Student: The target is DNA-processing protein DprA from Campylobacterales.

Target sequence: MIDKIDFHIKELDSMKKYPKELFYIGNKNILQKRKVSIVGSRKPNLYSQKMTHLLSQGLAQRDIVVVSGAAIGVDSIAHKAAKAQNTIAVVANGLDIKYPAINKRLIEEIETKGLMLSSYKEGEKARNYSFVQF

Starting minibinder: MTLKEAAEKYKEEPGAFEVTVEDREELIEDAEEIPEFKVGGYQVAAYVDEDGNYLIFIAGEDSLTLVPDSDMESAVEKLLDYIEEELDKQ

Folding the sequences together gives this model.
């Protein structure tokens, strides 16, 4: 069930424009923890895959929430290595849309155990990433 | 200096230190680049030479922070320490 965030998120004050509406599915309480974003290539080489995995796993072990965009490649590795309860996915589409299709199961795990965020309304898709950044 | 020389300097004086962009260019001339990604607003790039020496740059707004290591797992641990220290300053 898609709900709205009803409190101010300090880390978003660095954005050019604070989002007017922020929607979520999952555990919004992890927004109170320290957070680090990991973003990168959709087609990482083996070194990047291993480094992403080790870094994301290490951050989660230190109780630092891993934030990424649920895209293929670096994003997916980061989410999986952190495990669903320790990650936030920020997407550039309405939360009714489970994109990309290959990540449907990952997205469902994050919805259940972690946090999905979007500034986009149901049915909306952005052509360029214009999303919340921590 | 070379990646090997930078790694040896760190063993003598351990810990992250800042290097100029010009020093980065000199360090990477003969190294294979591992594609960079962003962590907490910092661009992270890693370079490895044929001998397996790693050098991790963390590029902020004004500086580069050097975390040289010949072992990816050790380099990642040092990077994690740096990230956590920066988070705790906020």
């Amino acid at each position: 069930m898609i709900d709205k965030i009803d409190f101010h998120i300090k880390e978003l004050d660095s954005m050019k424009k604070y989002p007017k509406e922020l929607f979520y599915i999952g555990n919004k309480n992890i927004l109170q923890k320290r957070k680090v974003s990991i973003v990168g290539s959709r087609k990482p080489n083996l070194y990047s895959q291993k480094m992403t995995h080790l870094l994301s796993q290490g951050l989660a072990q230190r109780d630092i929430v891993v934030v990424s965009g649920a895209a293929i490649g670096v994003d997916s590795i980061a989410h999986k290595a952190a495990k669903a309860q320790n990650t936030i996915a920020v997407v550039a589409n309405g939360l009714d849309i489970k994109y990309p299709a290959i990540n449907k199961r990952l997205i469902e795990e994050i919805e259940t155990k972690g946090l999905m965020l979007s500034s986009y309304k149901e049915g909306e898709k952005a052509r360029n990433y214009s999303f919340v950044q921590f | 200096m070379t990646l090997k020389e930078a790694a040896e300097k760190y063993k003598e004086e351990p810990g992250a230190f800042e290097v100029t962009v010009e020093d980065r260019e000199e360090l990477i001339e003969d190294a294979e680049e591992i594609p960079e990604f962003k962590v907490g607003g910092y661009q992270v790039a890693a370079y490895v030479d044929e001998d397996g020496n790693y050098l991790i740059f963390i590029a902020g707004e004004d500086s580069l922070t050097l975390v040289p290591d010949s072992d990816m797992e050790s380099a990642v641990e040092k990077l994690l320490d740096y990230i956590e220290e920066e988070l705790d300053k906020q």

All structures and binding changes here are computational predictions, not observations.

Is mutating binder Ile34 to Lys neutral for predicted binding?

Tutor: Yes, about neutral. In the binder's first strand, Ile34 rests against target Tyr47. Lysine trades that contact for a backbone hydrogen bond to target Asn45, which may compensate. The starting design remains our template, the best so far, on which each new design builds.

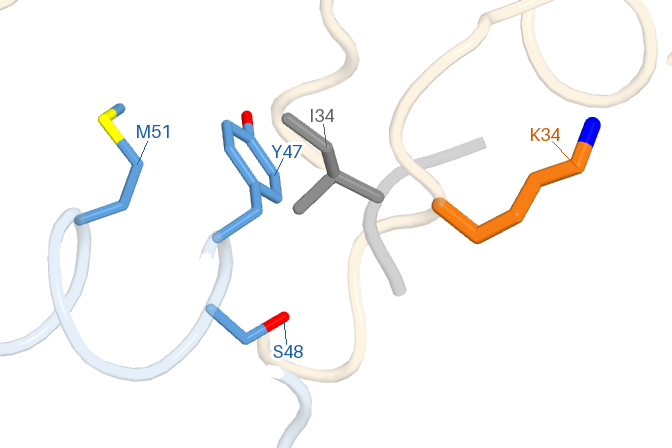
Ile34 to Lys, with the old side chain gray, the new one orange, and target Tyr47, Ser48 and Met51 blue. In every panel, a dashed line is a polar contact in that particular model; the text goes by what most predictions agree on, which may be fewer bonds.

Student: If Val39 to Lys were the only difference from the template, would binding remain the same?

Tutor: No, it is predicted to decrease. Val39 grazes target Val36, Ser37 and Leu55, whereas lysine finds no lasting partner. The binder shifts, its Phe37 leaves target Met51, and its Lys38 and Gly40 lose their backbone hydrogen bonds to target Val39 and Ser37. A charge in this greasy spot probably disrupts the strand pairing.

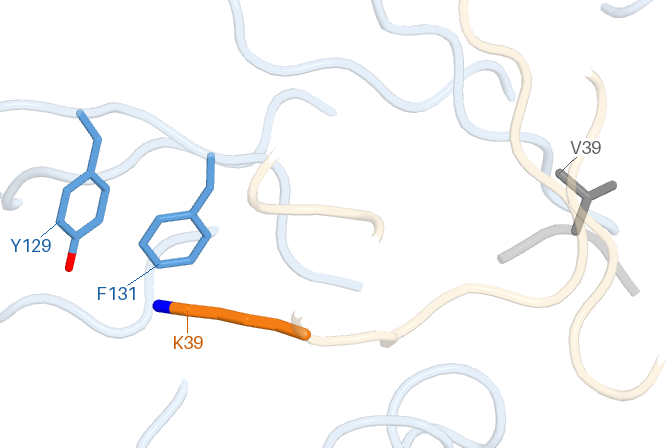
Val39 to Lys near target Tyr129 and Phe131, with the old binder overlaid on the new pose.

Student: Does the design with Val48 to Lys and Pro68 to Ala gain or lose affinity?

Tutor: It gains predicted affinity and becomes the template. Lys48, in the second strand, lies against target Tyr47, where valine has no stable contact. Binder Ala46 also meets target Met51, while binder Leu80 loses a backbone hydrogen bond to target Arg62. Position 68, in the fourth strand, has no steady partner either way. Lysine's reach may help, but neither mutation is tested alone.

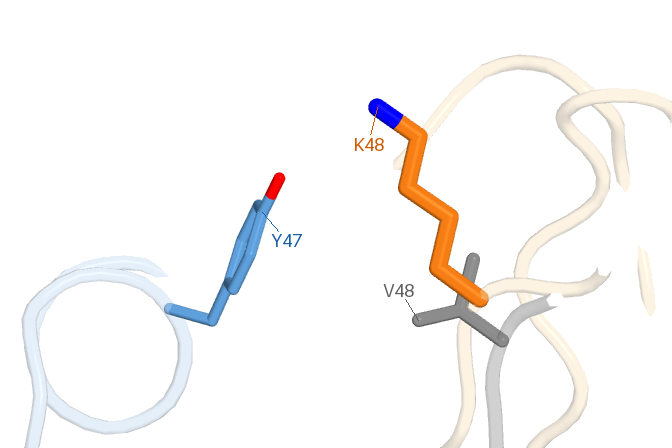
Val48 to Lys beside target Tyr47.

Student: Categorise Val39 to Lys with Glu73 to Val: affinity-enhancing, affinity-reducing or affinity-neutral.

Tutor: Affinity-reducing, in the model. Position 73, in the third helix, touches target Leu54 with either side chain. Position 39 loses target Leu55, and binder Lys38 again loses its backbone pairing. The resemblance to the earlier Lys39 design suggests that lysine is responsible.

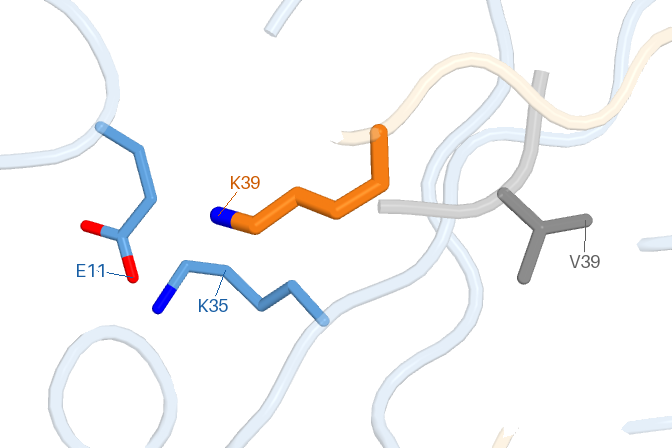
Val39 to Lys near target Glu11 and Lys35, with the old binder overlaid on the new pose.

Student: Is Ile34 to Glu a neutral change?

Tutor: No, it is predicted to be strongly detrimental. Isoleucine's contacts with target Tyr47 and Ser48 vanish, and glutamate makes no steady ones. New hydrogen bonds from binder Glu33 and Glu36 do not rescue the design. Since lysine is tolerated here, the trouble may be glutamate's negative charge or shorter hydrocarbon stretch.

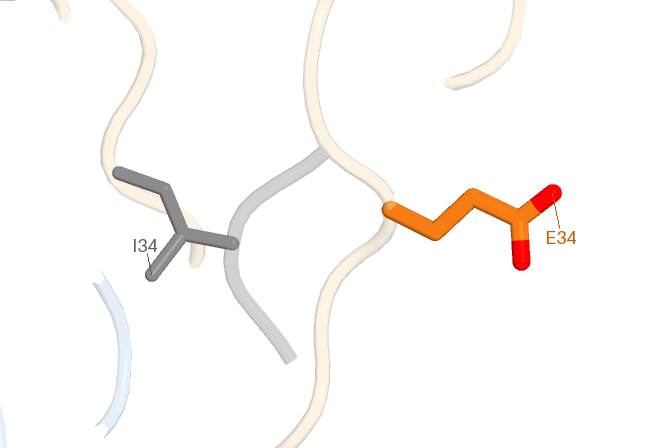
Ile34 to Glu, with the old binder overlaid on the new pose.

Student: With Asp81 to Asn as the only difference, would binding remain the same?

Tutor: Yes, predicted binding stays about level. This third-helix residue exchanges a salt bridge with target Arg62 for a hydrogen bond, so a neutral polar partner seems sufficient. The template keeps Asp81, as ties are not carried forward.

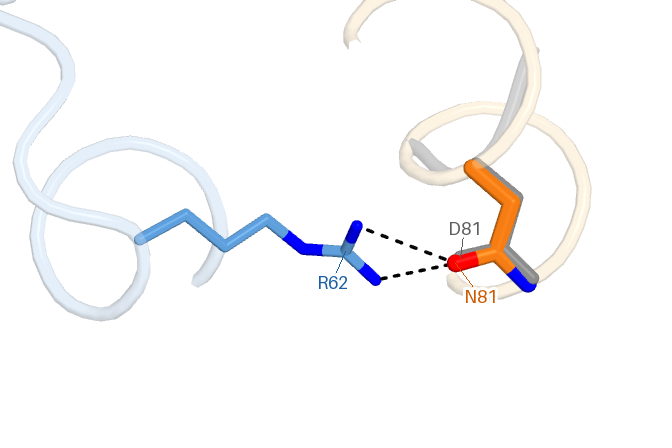
Asp81 to Asn beside target Arg62.

Student: Tell me whether the Leu80 to Met design gains or loses affinity.

Tutor: Neither; predicted affinity is essentially unchanged. Both side chains nestle among target Leu55, Gly58, Leu59 and Arg62, although binder Leu87 loses target Val36. Flexible, nonpolar methionine apparently fills the site about as well.

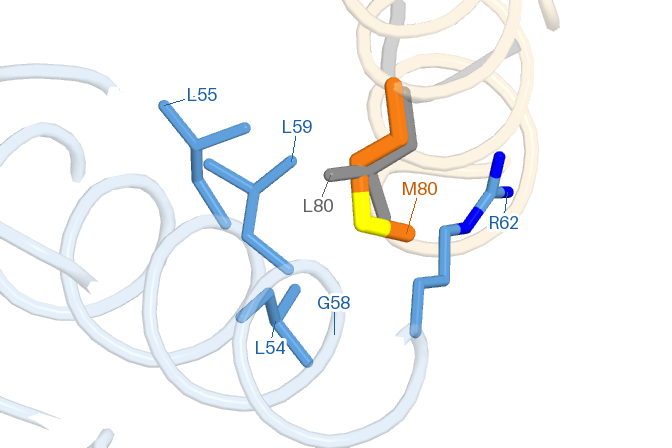
Leu80 to Met among target Leu55, Gly58, Leu59 and Arg62.

Student: How would you categorise Val76 to Tyr?

Tutor: As affinity-reducing, by prediction. Valine sits on target Leu54 and Leu55. Tyrosine keeps the former but swaps the latter for Met51. Meanwhile, binder Met72 loses target Tyr47 and Met51, and binder Glu73 loses target Leu54. The ring probably crowds the meeting of the two helices.

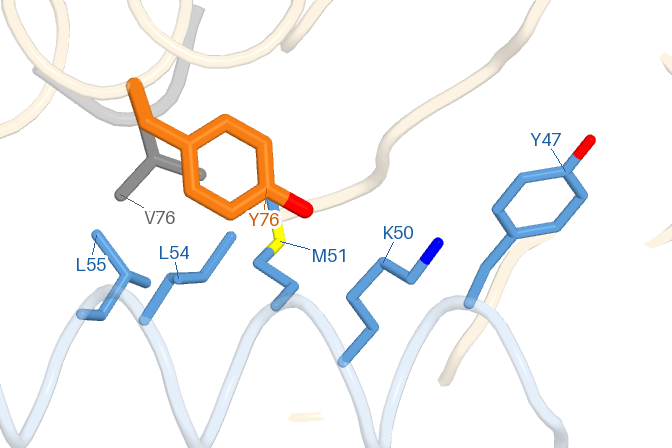
Val76 to Tyr near target Met51, Leu54 and Leu55.

Student: Is Glu77 to Gln neutral as far as binding goes?

Tutor: Yes, it is modelled as roughly neutral. Its salt bridge to target Arg62 becomes a hydrogen bond. Binder Asp81 and Glu84 also pair with that arginine, which may make one charge dispensable.

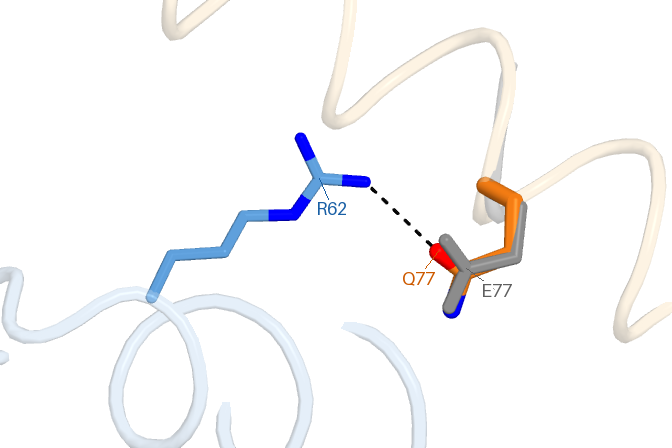
Glu77 to Gln beside target Arg62.

Student: If Pro35 to Ala were the only difference, would binding stay the same?

Tutor: No, predicted binding increases greatly, and this becomes the template. Proline touches target Asn45, while alanine sits against target Ser48. Neighbouring Ile34 stops packing against that serine but gains backbone hydrogen bonds to both target residues, and binder Lys38 reaches target Gln133. Removing proline's ring plausibly lets the first strand settle into a better bonding position.

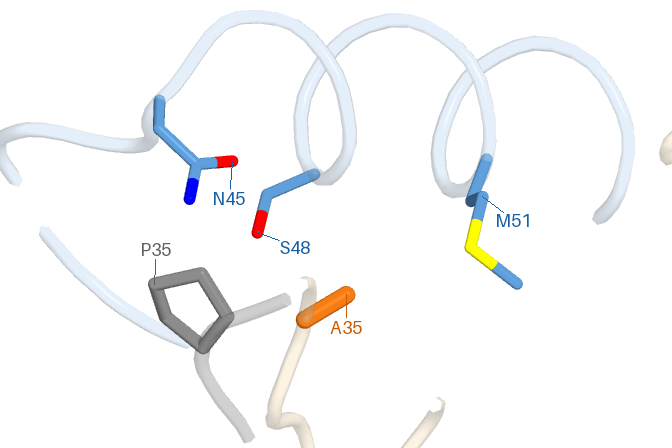
Pro35 to Ala near target Asn45, Ser48 and Met51.

Student: Does the Ala35 to His design gain or lose affinity?

Tutor: It loses predicted affinity. Histidine touches target Ser48 just as alanine does, so the contacts do not explain the loss. Its ring may be too bulky here.

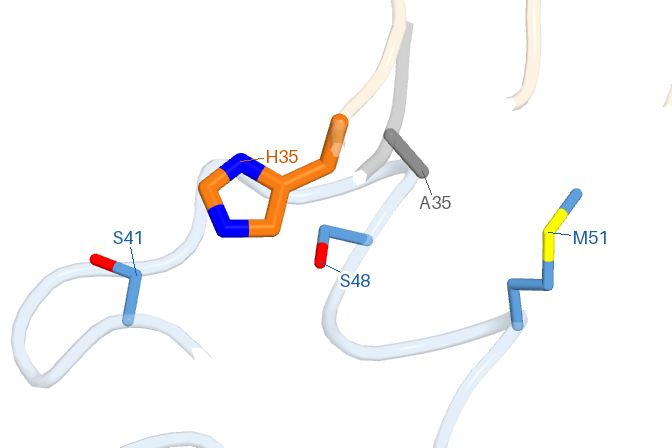
Ala35 to His near target Ser41, Ser48 and Met51.

Student: Categorise Glu36 to Tyr with Leu80 to Phe: enhancing, reducing or neutral.

Tutor: Neutral for computed affinity. Position 36 only brushes target Ser48 either way, and Phe80 keeps leucine's partners. Binder Val76 and Ile83 gain contacts with target Met51 and Leu59 respectively, but losses include the salt bridge from binder Glu77 and the hydrogen bond from binder Ile34 to target Ser48. These changes may cancel.

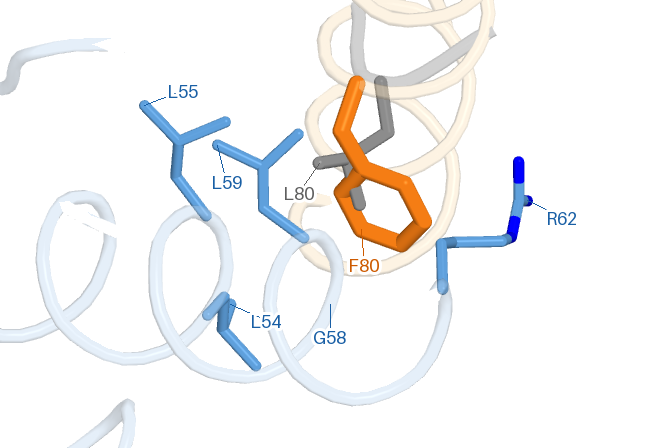
Leu80 to Phe among target Leu55, Gly58, Leu59 and Arg62.

Student: Is Ile56 to Val with Val76 to Tyr a neutral change?

Tutor: No, it is predicted to be detrimental. Shortening third-strand Ile56 nearly removes its contact with target Met51. Tyr76 retains target Leu54 and Leu55, but binder Met72 loses target Leu54. Tyrosine alone is unfavourable in an earlier design, so Val56's share is uncertain.

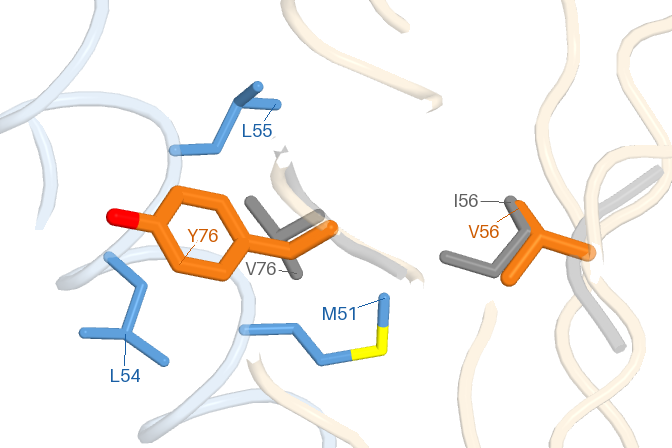
Val76 to Tyr and Ile56 to Val near target Met51, Leu54 and Leu55.

Student: With only Lys48 to Val and Ile83 to Leu, would binding remain the same?

Tutor: Yes, approximately, in the prediction. Valine gives up lysine's packing and hydrogen bond with target Tyr47, while position 83 moves its faint contact from target Val36 and Leu59 to Leu55. The contacts do not explain the tie, which cautions against crediting Lys48 alone for the earlier gain. The template keeps Lys48 and Ile83.

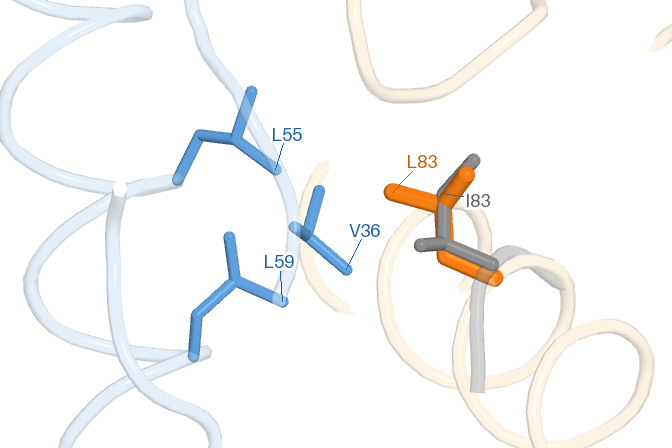
Ile83 to Leu near target Val36, Leu55 and Leu59.

Student: Tell me whether the Gly40 to Tyr design gains or loses affinity.

Tutor: Neither, according to the model. This loop residue keeps its backbone pairing with target Ser37 and adds packing against target Val36 and Phe134. That may be offset as binder Lys38 and Leu80 lose target Gln133 and Arg62 respectively.

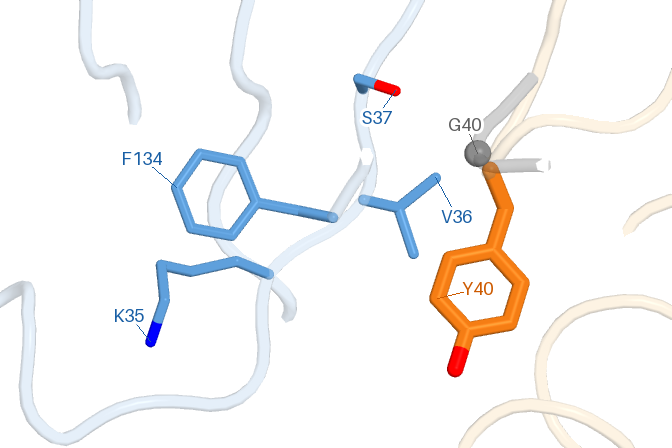
Gly40 to Tyr near target Val36, Ser37 and Phe134.

Student: Which category fits Gly41 to Tyr?

Tutor: Affinity-neutral, as predicted. The loop glycine skims target Gln133 and Phe134, whereas tyrosine hydrogen-bonds to target Ser14. Such a bond may gain little over bonding to water.

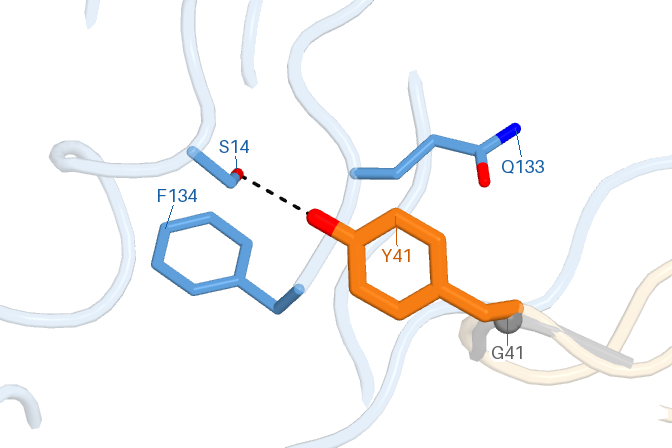
Gly41 to Tyr near target Ser14, Gln133 and Phe134.

Student: Is Gly40 to Ser with Gly41 to Asp neutral for binding?

Tutor: Yes, predicted binding is about the same. Ser40 preserves the backbone bonds to target Ser37 and adds one from its side chain, while Asp41 has no lasting partner. The backbone pairing seems to matter more than this loop's side chains.

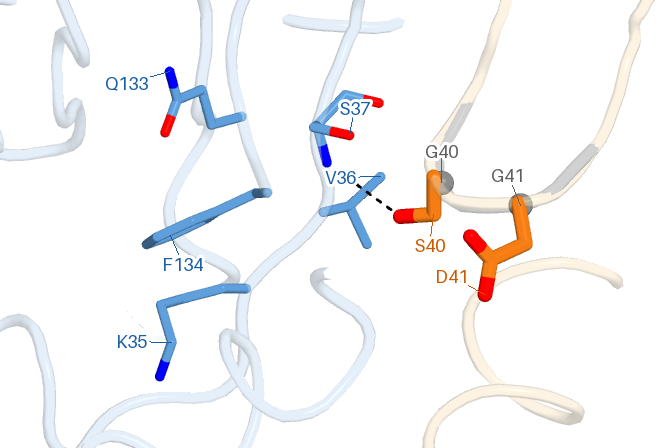
Gly40 to Ser and Gly41 to Asp near target Ser37, Gln133 and Phe134.

Student: If Ala35 to Leu were the only difference, would binding remain the same?

Tutor: No, it is expected to decrease. Leucine keeps target Ser48 and reaches target Met51, but binder Phe37 loses that methionine and binder Lys38 loses target Gln133. As with histidine, extra bulk seems to fit poorly.

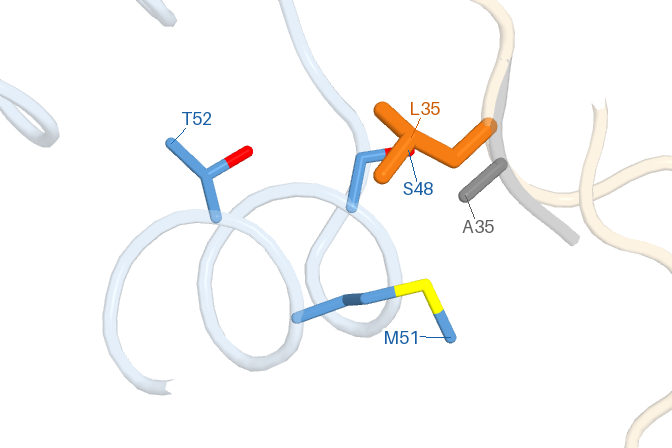
Ala35 to Leu near target Ser48, Met51 and Thr52.

Student: Which design is best overall?

Tutor: The one carrying Pro35 to Ala, Val48 to Lys and Pro68 to Ala. It has a confidently modelled interface and is predicted to bind far better than the start.

Its sequence: MTLKEAAEKYKEEPGAFEVTVEDREELIEDAEEIAEFKVGGYQVAAYKDEDGNYLIFIAGEDSLTLVADSDMESAVEKLLDYIEEELDKQ

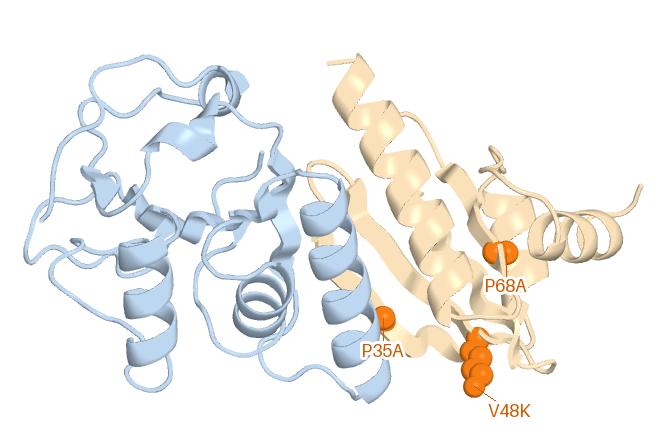
The whole final complex, with the target pale blue, the binder pale orange and side chains that differ from the start as orange spheres.

Student: What does this target want from a binder?

Tutor: The predictions favour backbone pairing from binder Lys38 and Gly40 to target Val39 and Ser37, with nonpolar valine between them. Small alanine is preferred at binder position 35, apparently freeing Ile34's backbone to bond with target Asn45 and Ser48.

They also favour a largely hydrophobic cover for the target helix bearing Tyr47, Met51, Leu54, Leu55 and Leu59. Binder Ile34, Phe37, Tyr54, Ile56, Met72, Val76, Leu79 and Leu80 supply most of it, though several are never varied. Compact valine suits position 76, while 80 accepts other large nonpolar residues. Acidic binder Glu77, Asp81, Glu84 and Asp88 meet target Arg62 and Arg34, and an amide can stand in at either 77 or 81.

On the binder, the predictions argue against glutamate at 34, proline or bulky residues at 35, lysine at 39 and tyrosine at 76. Added contacts at 40 and 41 are tolerated but bring no clear predicted gain.